The target is a glyoxalase-like domain-containing protein from Actinomycetes.

Target sequence, possibly one domain of the protein: MGDGSVSPMHRSRIGVVLIDHPPESYAAAAAFWTTARGSDREATGSTTPEDRFEGLDSLPGGVMIAMQRLDDGRPRVHLDIETDDVDAEVDRLVAAGATVAERHDEEHYAILTDPGGLIFCVVPVQSREGFAEHAVVWE

Starting nanobody binder, numbered sequentially along the chain: QLQLVESGGGLVQAGGSLRLSCTASGSTGYMGWFRQGPGKEREFVASINVVLDKFYYVDSVKGRFTISRDNAKNTLYLQMNSLKSEDTAVYYCAAKPLIAAFRRRHWGKGTRVTVSS

This is the structural model for those sequences.
């Protein structure tokens, strides 16, 4: 029987593009992408080895470009979906055909694969203003 | 370049209270406390997701510890009540900027809490 309950709404969008490089190519790639996009050199040169991520730039709508150091493997690009409700967004994407690869409840994010096996992440909001303006509302 | 400065550790009797503080040098979306007891691995204690306004606690501290944040000061607090000897540890503040999921936690230097019986 219907009871008049309203399912909580949540919002999401693709908010981060990540450029991933293994150790042997990371420094050259970071220098290249800093030049190619005209980003702040301090962000690429001041990161400690323990910080596997560097912000490079923001695109229109507040979509961020960042770099990730991989432990090994080949260079790649992956996407992060940012959301105000990680559990709800993971449920929506699994219903659409994604598979959960890892859940990180302590930090409240998840790593998923699309139906073709491509890795992407569901993360908390990264870009407050861009998210507020551009995120899609889901029921 | 995110820097974290902790304070508030010390010696306290069992049943007592302490309040830890951690001030971040820049914006964060994720802050938390971890601890490392003698001979143990570092373990999660409590965290706050500032954007989602959600709080998380390990079961062993629920009802005794309260995490909170002063957004204007970029300061994270841990109020620890009803302390037990097993709460003896070095407590570390951790934080992440809101850029990507795989971002490594930035760590403070830690503050020692000793609970005597």
């Amino acid at each position: 029987m219907g009871d008049g309950s309203v399912s909580p709404m949540h919002r999401s969008r693709i908010g981060v593009v990540l450029i991933d490089h293994p150790p042997e190519s990371y420094a050259a790639a970071a220098a290249f992408w800093t030049t190619a996009r005209g980003s702040d050199r301090e962000a690429t040169g001041s990161t400690t080895p323990e910080d596997r991520f560097e912000g490079l730039d923001s695109l229109p709508g507040g979509v961020m470009i960042a770099m990730q150091r991989l432990d090994d493997g080949r260079p790649r690009v992956h996407l992060d979906i940012e959301t105000d409700d990680v559990d709800a967004e993971v449920d929506r994407l699994v219903a659409a055909g994604a598979t959960v690869a890892e859940r990180h409840d302590e930090e409240h994010y998840a790593i998923l694969t699309d139906p073709g096996g491509l890795i992407f992440c569901v993360v908390p909001v990264q870009s407050r203003e861009g998210f507020a303006e551009h995120a899609v509302v889901w029921e | 370049q995110l820097q974290l400065v902790e304070s508030g550790g010390g010696l306290v009797q069992a049943g007592g209270s302490l309040r830890l503080s951690c001030t971040a040098s820049g914006s964060t979306g994720y802050m938390g406390w971890f601890r490392q007891g003698p001979g143990k691995e570092r373990e999660f204690v409590a965290s706050i997701n500032v954007v989602l306004d959600k709080f998380y606690y390990v079961d062993s501290v629920k009802g005794r510890f309260t995490i909170s944040r002063d957004n204007a000061k970029n300061t994270l607090y841990l109020q620890m009540n009803s302390l037990k000897s097993e709460d003896t540890a070095v407590y570390y503040c951790a934080a992440k900027p809101l850029i990507a999921a795989f971002r490594r936690r930035h760590w403070g230097k830690g503050t020692r809490v000793t609970v005597s019986s």

Every structure and every change in binding described here comes from a computational model, and none has been measured.

## Candidate 1: position 99

Swapping the binder's isoleucine 99 to histidine is expected to reduce affinity relative to the starting design, our first template. This puts a polar ring in place of a branched hydrocarbon in CDR3, the third of the nanobody's binding loops. Neither version has a reliable placement on the target, so contacts cannot explain the difference.

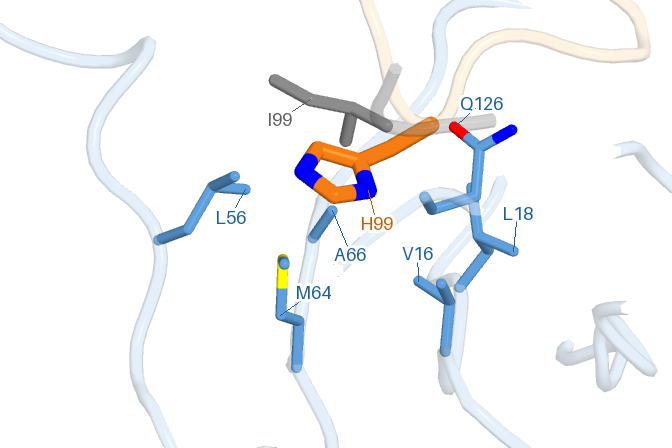
Isoleucine 99 to histidine, with the old side chain gray, the new one orange and target residues, including Leu18, Met64 and Gln126, blue. These views use one predicted model apiece and draw its polar contacts as dashes; the description keeps to bonds found in a majority of the models.

## Candidate 2: position 96

Changing lysine 96 to asparagine, near the start of CDR3, ranks worse than the template. A long, positively charged side chain becomes a short, neutral amide. The lost charge or reach could matter, but with both binding arrangements uncertain, no target partner can be identified.

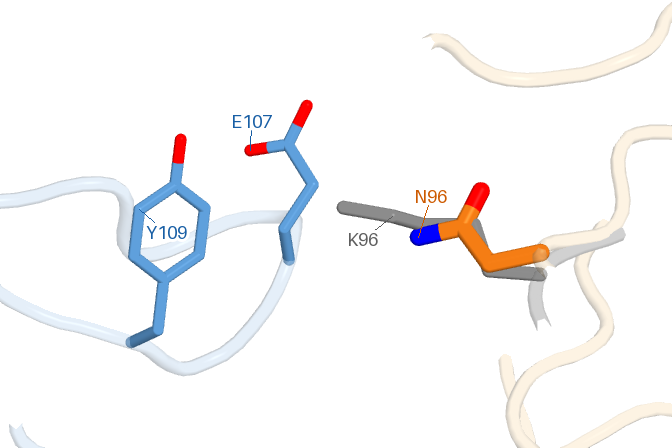
Lysine 96 to asparagine, shown with the target's Glu107 and Tyr109.

## Candidate 3: position 51

The swap of valine 51 to glycine, in the binder's CDR2 loop, is predicted to destabilize the complex. Glycine gives up a small hydrophobic side chain and generally makes a loop more flexible. Either effect might be costly, though the model settles on no dependable interface before or after.

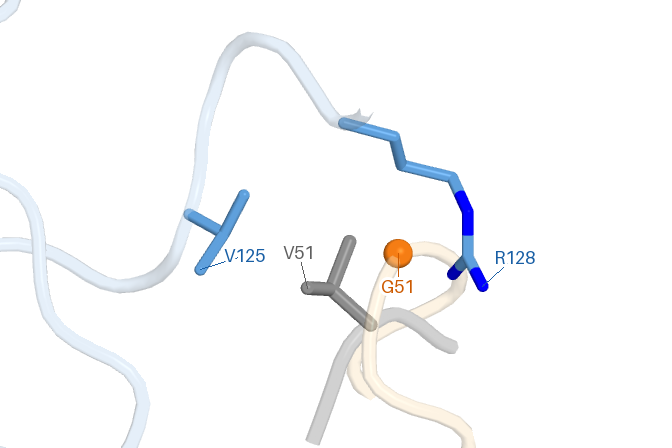
Valine 51 to glycine, with Val125 and Arg128 of the target.

## Candidate 4: position 51

Taking the same valine 51 to glutamate makes the nanobody less likely to bind, by the model. Glutamate adds length and a negative charge, which is expensive to bury without a partner. The placement is too doubtful to say whether that happens here, and valine stays.

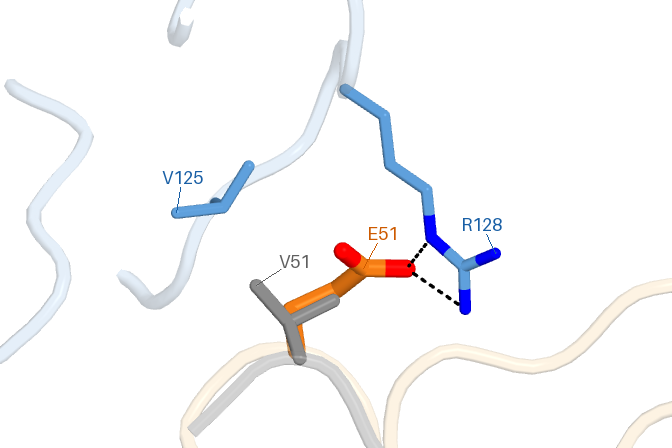
Valine 51 to glutamate, alongside target residues Val125 and Arg128.

## Candidate 5: position 47

Swapping serine 47 to threonine, on the binder strand leading into CDR2, ranks worse. Threonine keeps the hydroxyl but adds a methyl group, which takes up room and can change where that hydroxyl points. There are no trustworthy contacts to show why so small an addition is unfavorable.

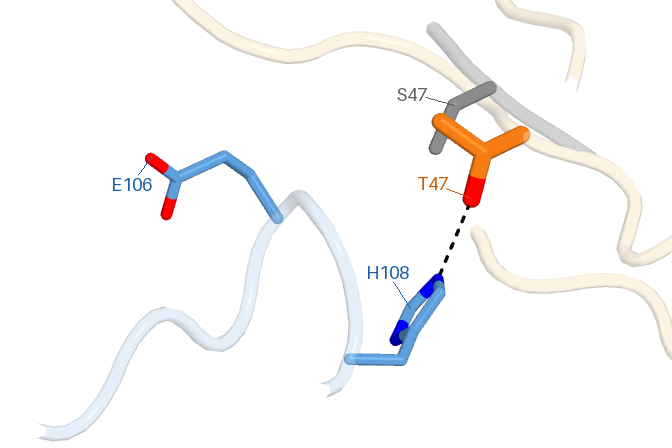
Serine 47 to threonine, with the target's Glu106 and His108.

## Candidate 6: position 102

Changing phenylalanine 102 to leucine in CDR3 is expected to reduce affinity. The side chain remains hydrophobic but loses its broad, flat ring. Size or shape may therefore count here, although neither design is positioned firmly enough to check.

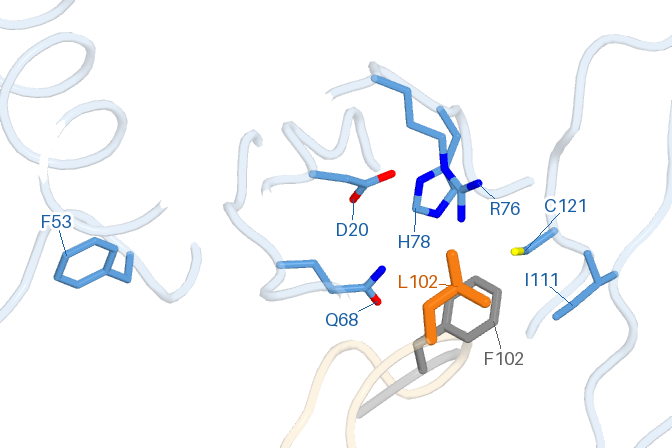
Phenylalanine 102 to leucine, among target residues including Arg76, His78 and Ile111.

## Candidate 7: position 100

The swap of alanine 100 to tyrosine is predicted to destabilize the complex. A methyl group in the middle of CDR3 becomes a large ring with a hydroxyl, offering more surface but demanding more space. How either version meets the target remains unresolved, so crowding is only a possibility.

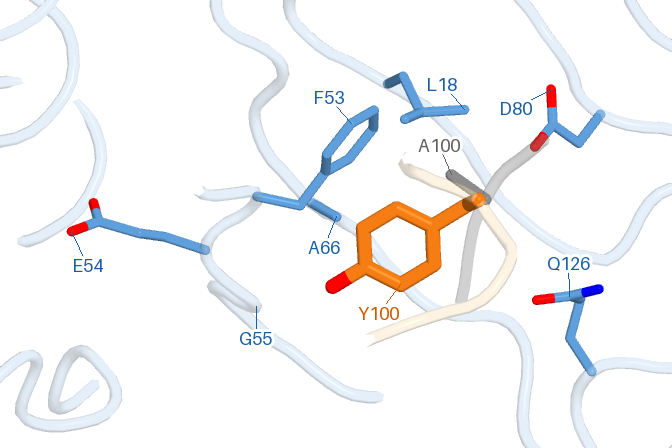
Alanine 100 to tyrosine, with target residues including Phe53, Asp80 and Gln126.

## Candidate 8: position 30

Changing tyrosine 30 to asparagine, in the binder's CDR1 loop, ranks worse than the template. Asparagine can still form hydrogen bonds, but it has less reach and no aromatic face. Without a credible binding geometry for either design, the cause stays open.

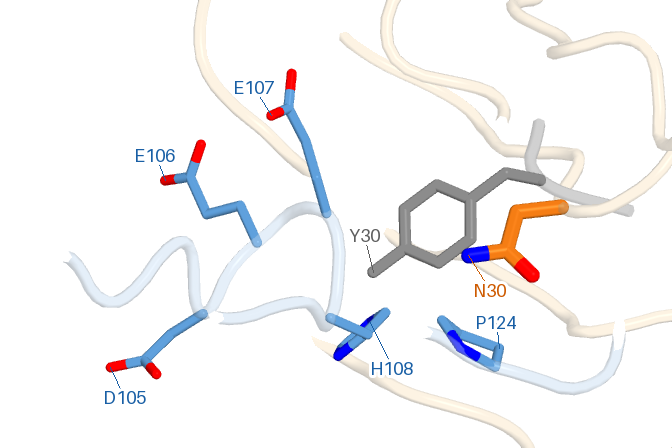
Tyrosine 30 to asparagine, shown with the target's Asp105 through His108 and Pro124.

## Candidate 9: position 104

With the swap of arginine 104 to tyrosine, the nanobody is less likely to bind, by the model. The later part of CDR3 trades a flexible, charged side chain for a neutral ring. Both placements are uncertain, leaving no contact to blame.

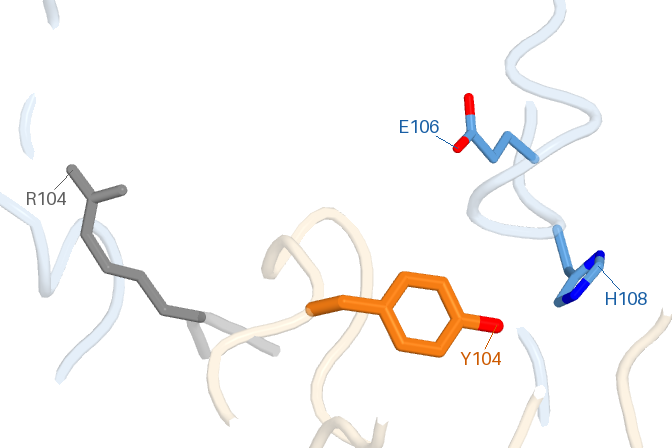
Arginine 104 to tyrosine, with the old binder overlaid on the new pose and the target's Glu106 and His108 drawn.

## Candidate 10: position 102

Swapping the binder's phenylalanine 102 to serine is expected to reduce affinity. Serine gives up both bulk and hydrophobic character. Together with the leucine result, this suggests a preference for a large aromatic side chain, though there is again no reliable interface to support the inference.

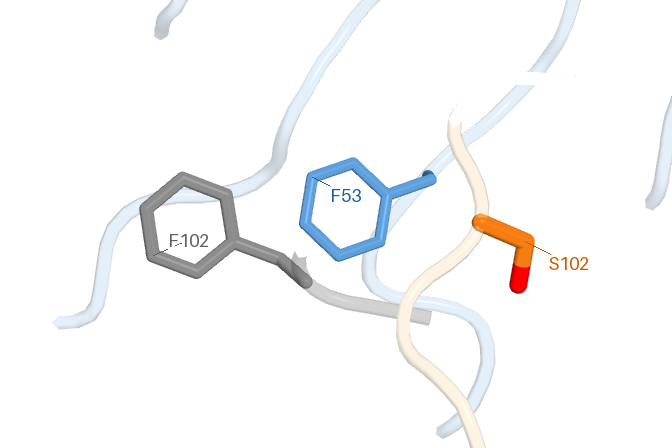
Phenylalanine 102 to serine, with the target's Phe53 and the old binder superimposed on the new pose.

## Candidate 11: position 99

Changing isoleucine 99 to valine in CDR3 is expected to enhance affinity greatly. The isoleucine version has no convincing placement, whereas this one has an interface we can read. The binder's Val99 rests against the target's Glu107, Tyr109 and Pro124, and makes a backbone hydrogen bond to target Gln126.

Valine is branched and hydrophobic like isoleucine, but one carbon smaller. A plausible reading is that it fits against the tyrosine and proline rings where the larger isoleucine and histidine do not. With no dependable earlier contacts to compare, that remains an inference. This candidate becomes the template.

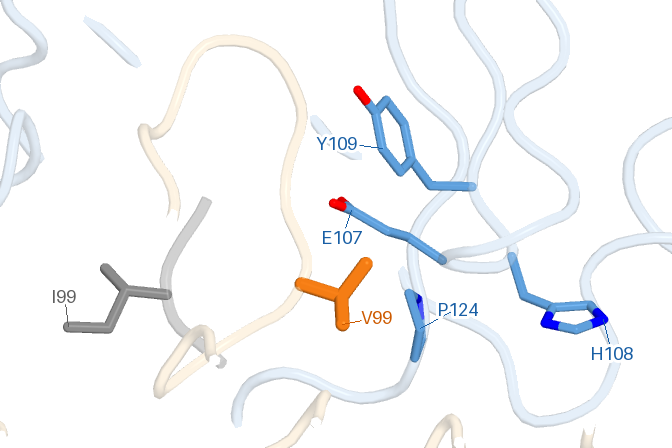
Isoleucine 99 to valine, with the old binder laid over the new pose beside the target's Glu107, His108, Tyr109 and Pro124.

## Candidate 12: position 106

The swap of histidine 106 to glycine, at the end of the binder's CDR3, ranks far worse than the new template. His106 only grazes the target's Asp51, yet with glycine the model can no longer place the nanobody reliably.

So faint a contact does not explain so large a loss. Histidine may support the base of the loop, or glycine may let the backbone move too freely to present Val99 and its neighbors. The template keeps His106.

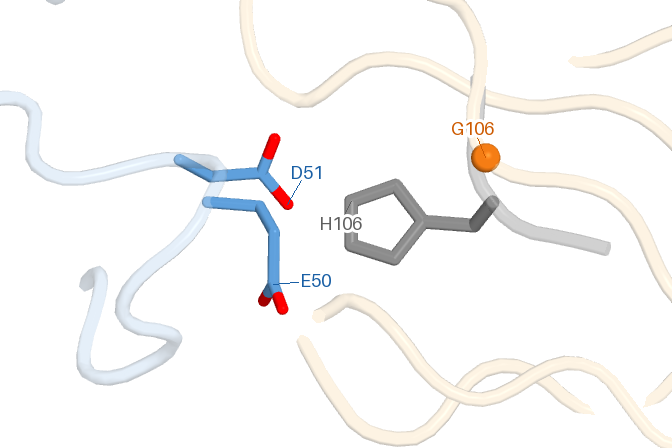
Histidine 106 to glycine, with Glu50 and Asp51 of the target.

## Candidate 13: position 49

Changing asparagine 49 to alanine in CDR2 is predicted to stabilize the complex. In the template, Asn49 hydrogen bonds to the backbone of target Glu107 and lies against target His108. Ala49 loses that bond but still touches His108, makes a backbone hydrogen bond to it, and also meets target Pro124.

The surrounding contacts shift too. The binder's Tyr30 now leans on target His108, its Ser47 hydrogen bonds to that same histidine, and its Val51 exchanges contact with target Pro124 for target Arg128. Packing is lost between binder Lys54 and target His108, and between binder Lys96 and target Glu107.

The smaller side chain may let the nanobody settle more snugly around His108, which would outweigh the hydrogen bond given up. Ala49 joins Val99 in the template.

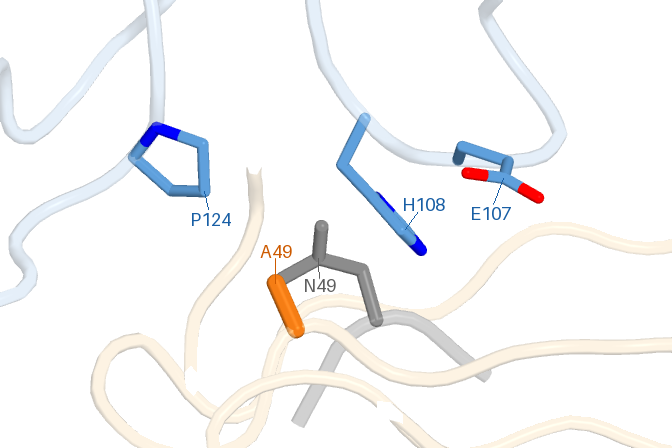
Asparagine 49 to alanine, next to the target's Glu107, His108 and Pro124.

## Candidate 14: position 99

Swapping valine 99 to alanine makes the nanobody less likely to bind, by the model. In this template, Val99 nestles against the target's Tyr109, Val123 and Pro124. Alanine retains the Pro124 contact and the backbone hydrogen bond to target Gln126, but no longer reaches Tyr109 or Val123.

Lost hydrophobic packing is the likely cost. Taken together, the variants suggest a narrow size window: alanine fills too little, while isoleucine and histidine may be too large. Val99 stays.

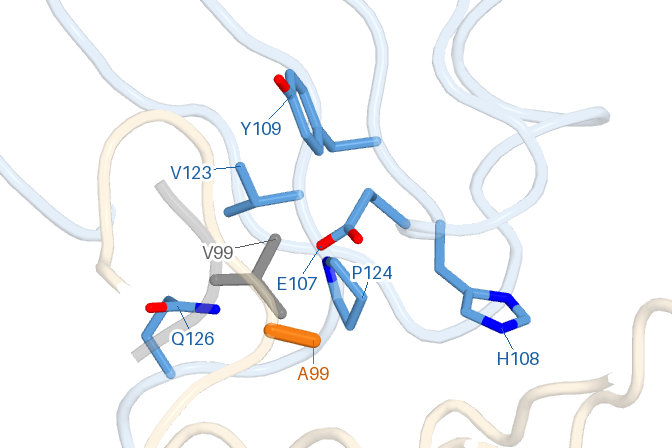
Valine 99 to alanine, with target residues including Tyr109, Val123, Pro124 and Gln126.

## Candidate 15: position 103

Changing arginine 103 to asparagine in CDR3 is expected to reduce affinity. Arg103 lies against the target's Phe53 and hydrogen bonds to the backbone of target Met67. Asparagine loses both interactions, instead touching target Arg52 and bonding to its backbone. Next door, the binder's Arg104 gains a salt bridge with target Asp71.

These gains apparently fail to cover the losses, perhaps because asparagine is too short to reach the Phe53 ring. The template is unchanged.

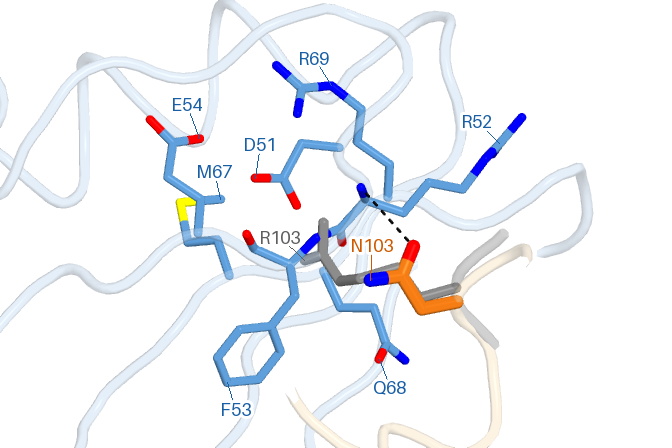
Arginine 103 to asparagine, with target residues including Arg52, Phe53 and Met67.

## Candidate 16: position 103

The swap of arginine 103 to glutamine ranks about level with the template. Glutamine gives up the bond to target Met67 but keeps contact with target Phe53. It also touches the target's Arg52, hydrogen bonds to the backbones of Arg52 and Phe53, and bonds to target Gln68. Binder Arg104 again pairs with target Asp71.

Both amide variants gain that salt bridge, so it is unlikely to be what separates them. Glutamine's extra carbon probably supplies the reach to Phe53 and Gln68, suggesting that length and hydrogen bonding matter more here than charge. With no clear gain, Arg103 remains.

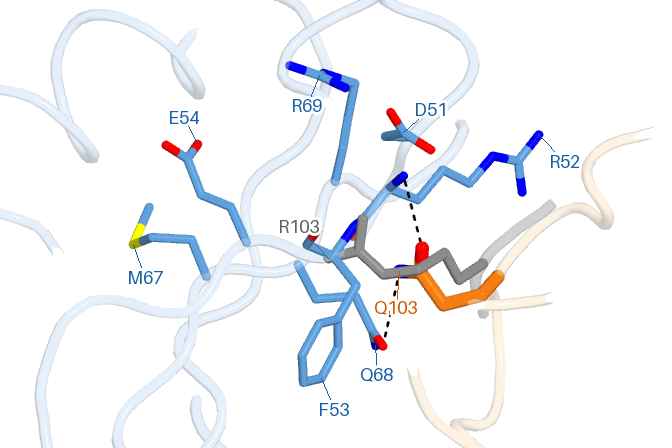
Arginine 103 to glutamine, with target residues including Arg52, Phe53, Met67 and Gln68.

## Candidate 17: position 51

Changing the binder's valine 51 to tyrosine is predicted to destabilize the complex. Both side chains sit against the target's Val125 and Arg128, so the contacts do not explain the result. Glycine and glutamate also rank below valine, albeit in the starting design, which hints that a compact hydrophobic residue suits this spot. The swap is not kept.

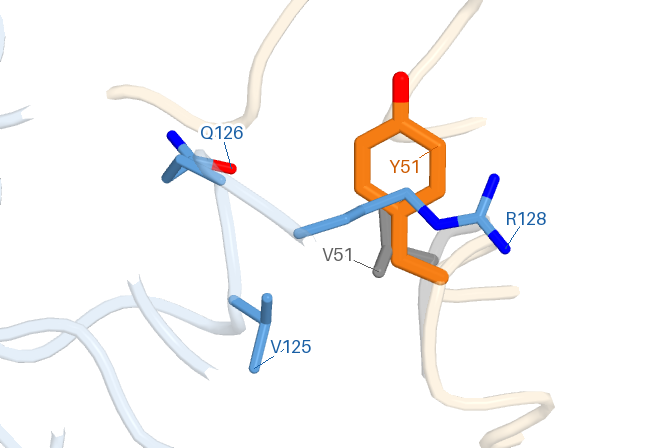
Valine 51 to tyrosine, with the target's Val125, Gln126 and Arg128.

## The resulting design

The best design overall is candidate 13, which carries isoleucine 99 to valine and asparagine 49 to alanine. It ranks far better than the start, and its interface is predicted with moderate confidence.

Final sequence: QLQLVESGGGLVQAGGSLRLSCTASGSTGYMGWFRQGPGKEREFVASIAVVLDKFYYVDSVKGRFTISRDNAKNTLYLQMNSLKSEDTAVYYCAAKPLVAAFRRRHWGKGTRVTVSS

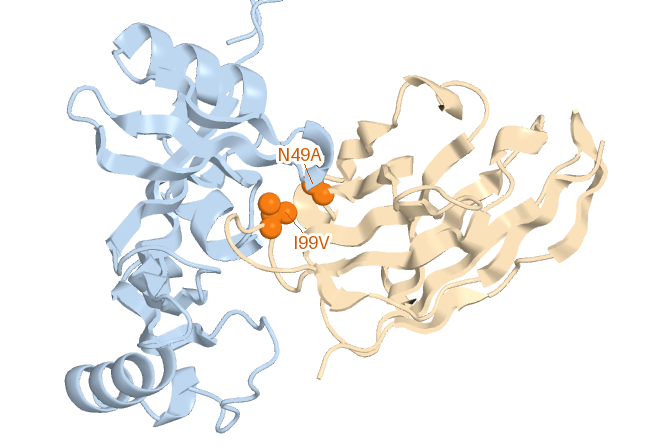
The whole final complex, with the target pale blue, the binder pale orange and the changed side chains, Ala49 and Val99, as orange spheres.

## What this target wants from a binder

The predictions favor small, closely fitting side chains at two binder positions: valine at 99 against the target's Tyr109, Val123 and Pro124, and alanine at 49 beside its His108. The binder's Tyr30 and Ser47 also engage that histidine, while its Val51 and Leu52 provide hydrophobic contact around target Val125.

Along CDR3, they favor an aromatic Phe102, which in the final model meets the target's Leu70, Arg76, His78 and Ile111. Position 103 suits a long hydrogen-bonding side chain, arginine or glutamine, that reaches target Phe53. The binder's positive Lys96 and Arg105 form salt bridges with target Glu107, although no swap tests Arg105.

The predictions argue against enlarging or shrinking Val99, adding tyrosine at 51 or 100, removing the rings at 30 or 102, and shortening 96 or 103 to asparagine. Several of these warnings come from designs with uncertain placements, so their structural basis is tentative. The strongest is against glycine at binder position 106, where the predictions favor keeping histidine even though it makes little contact with the target.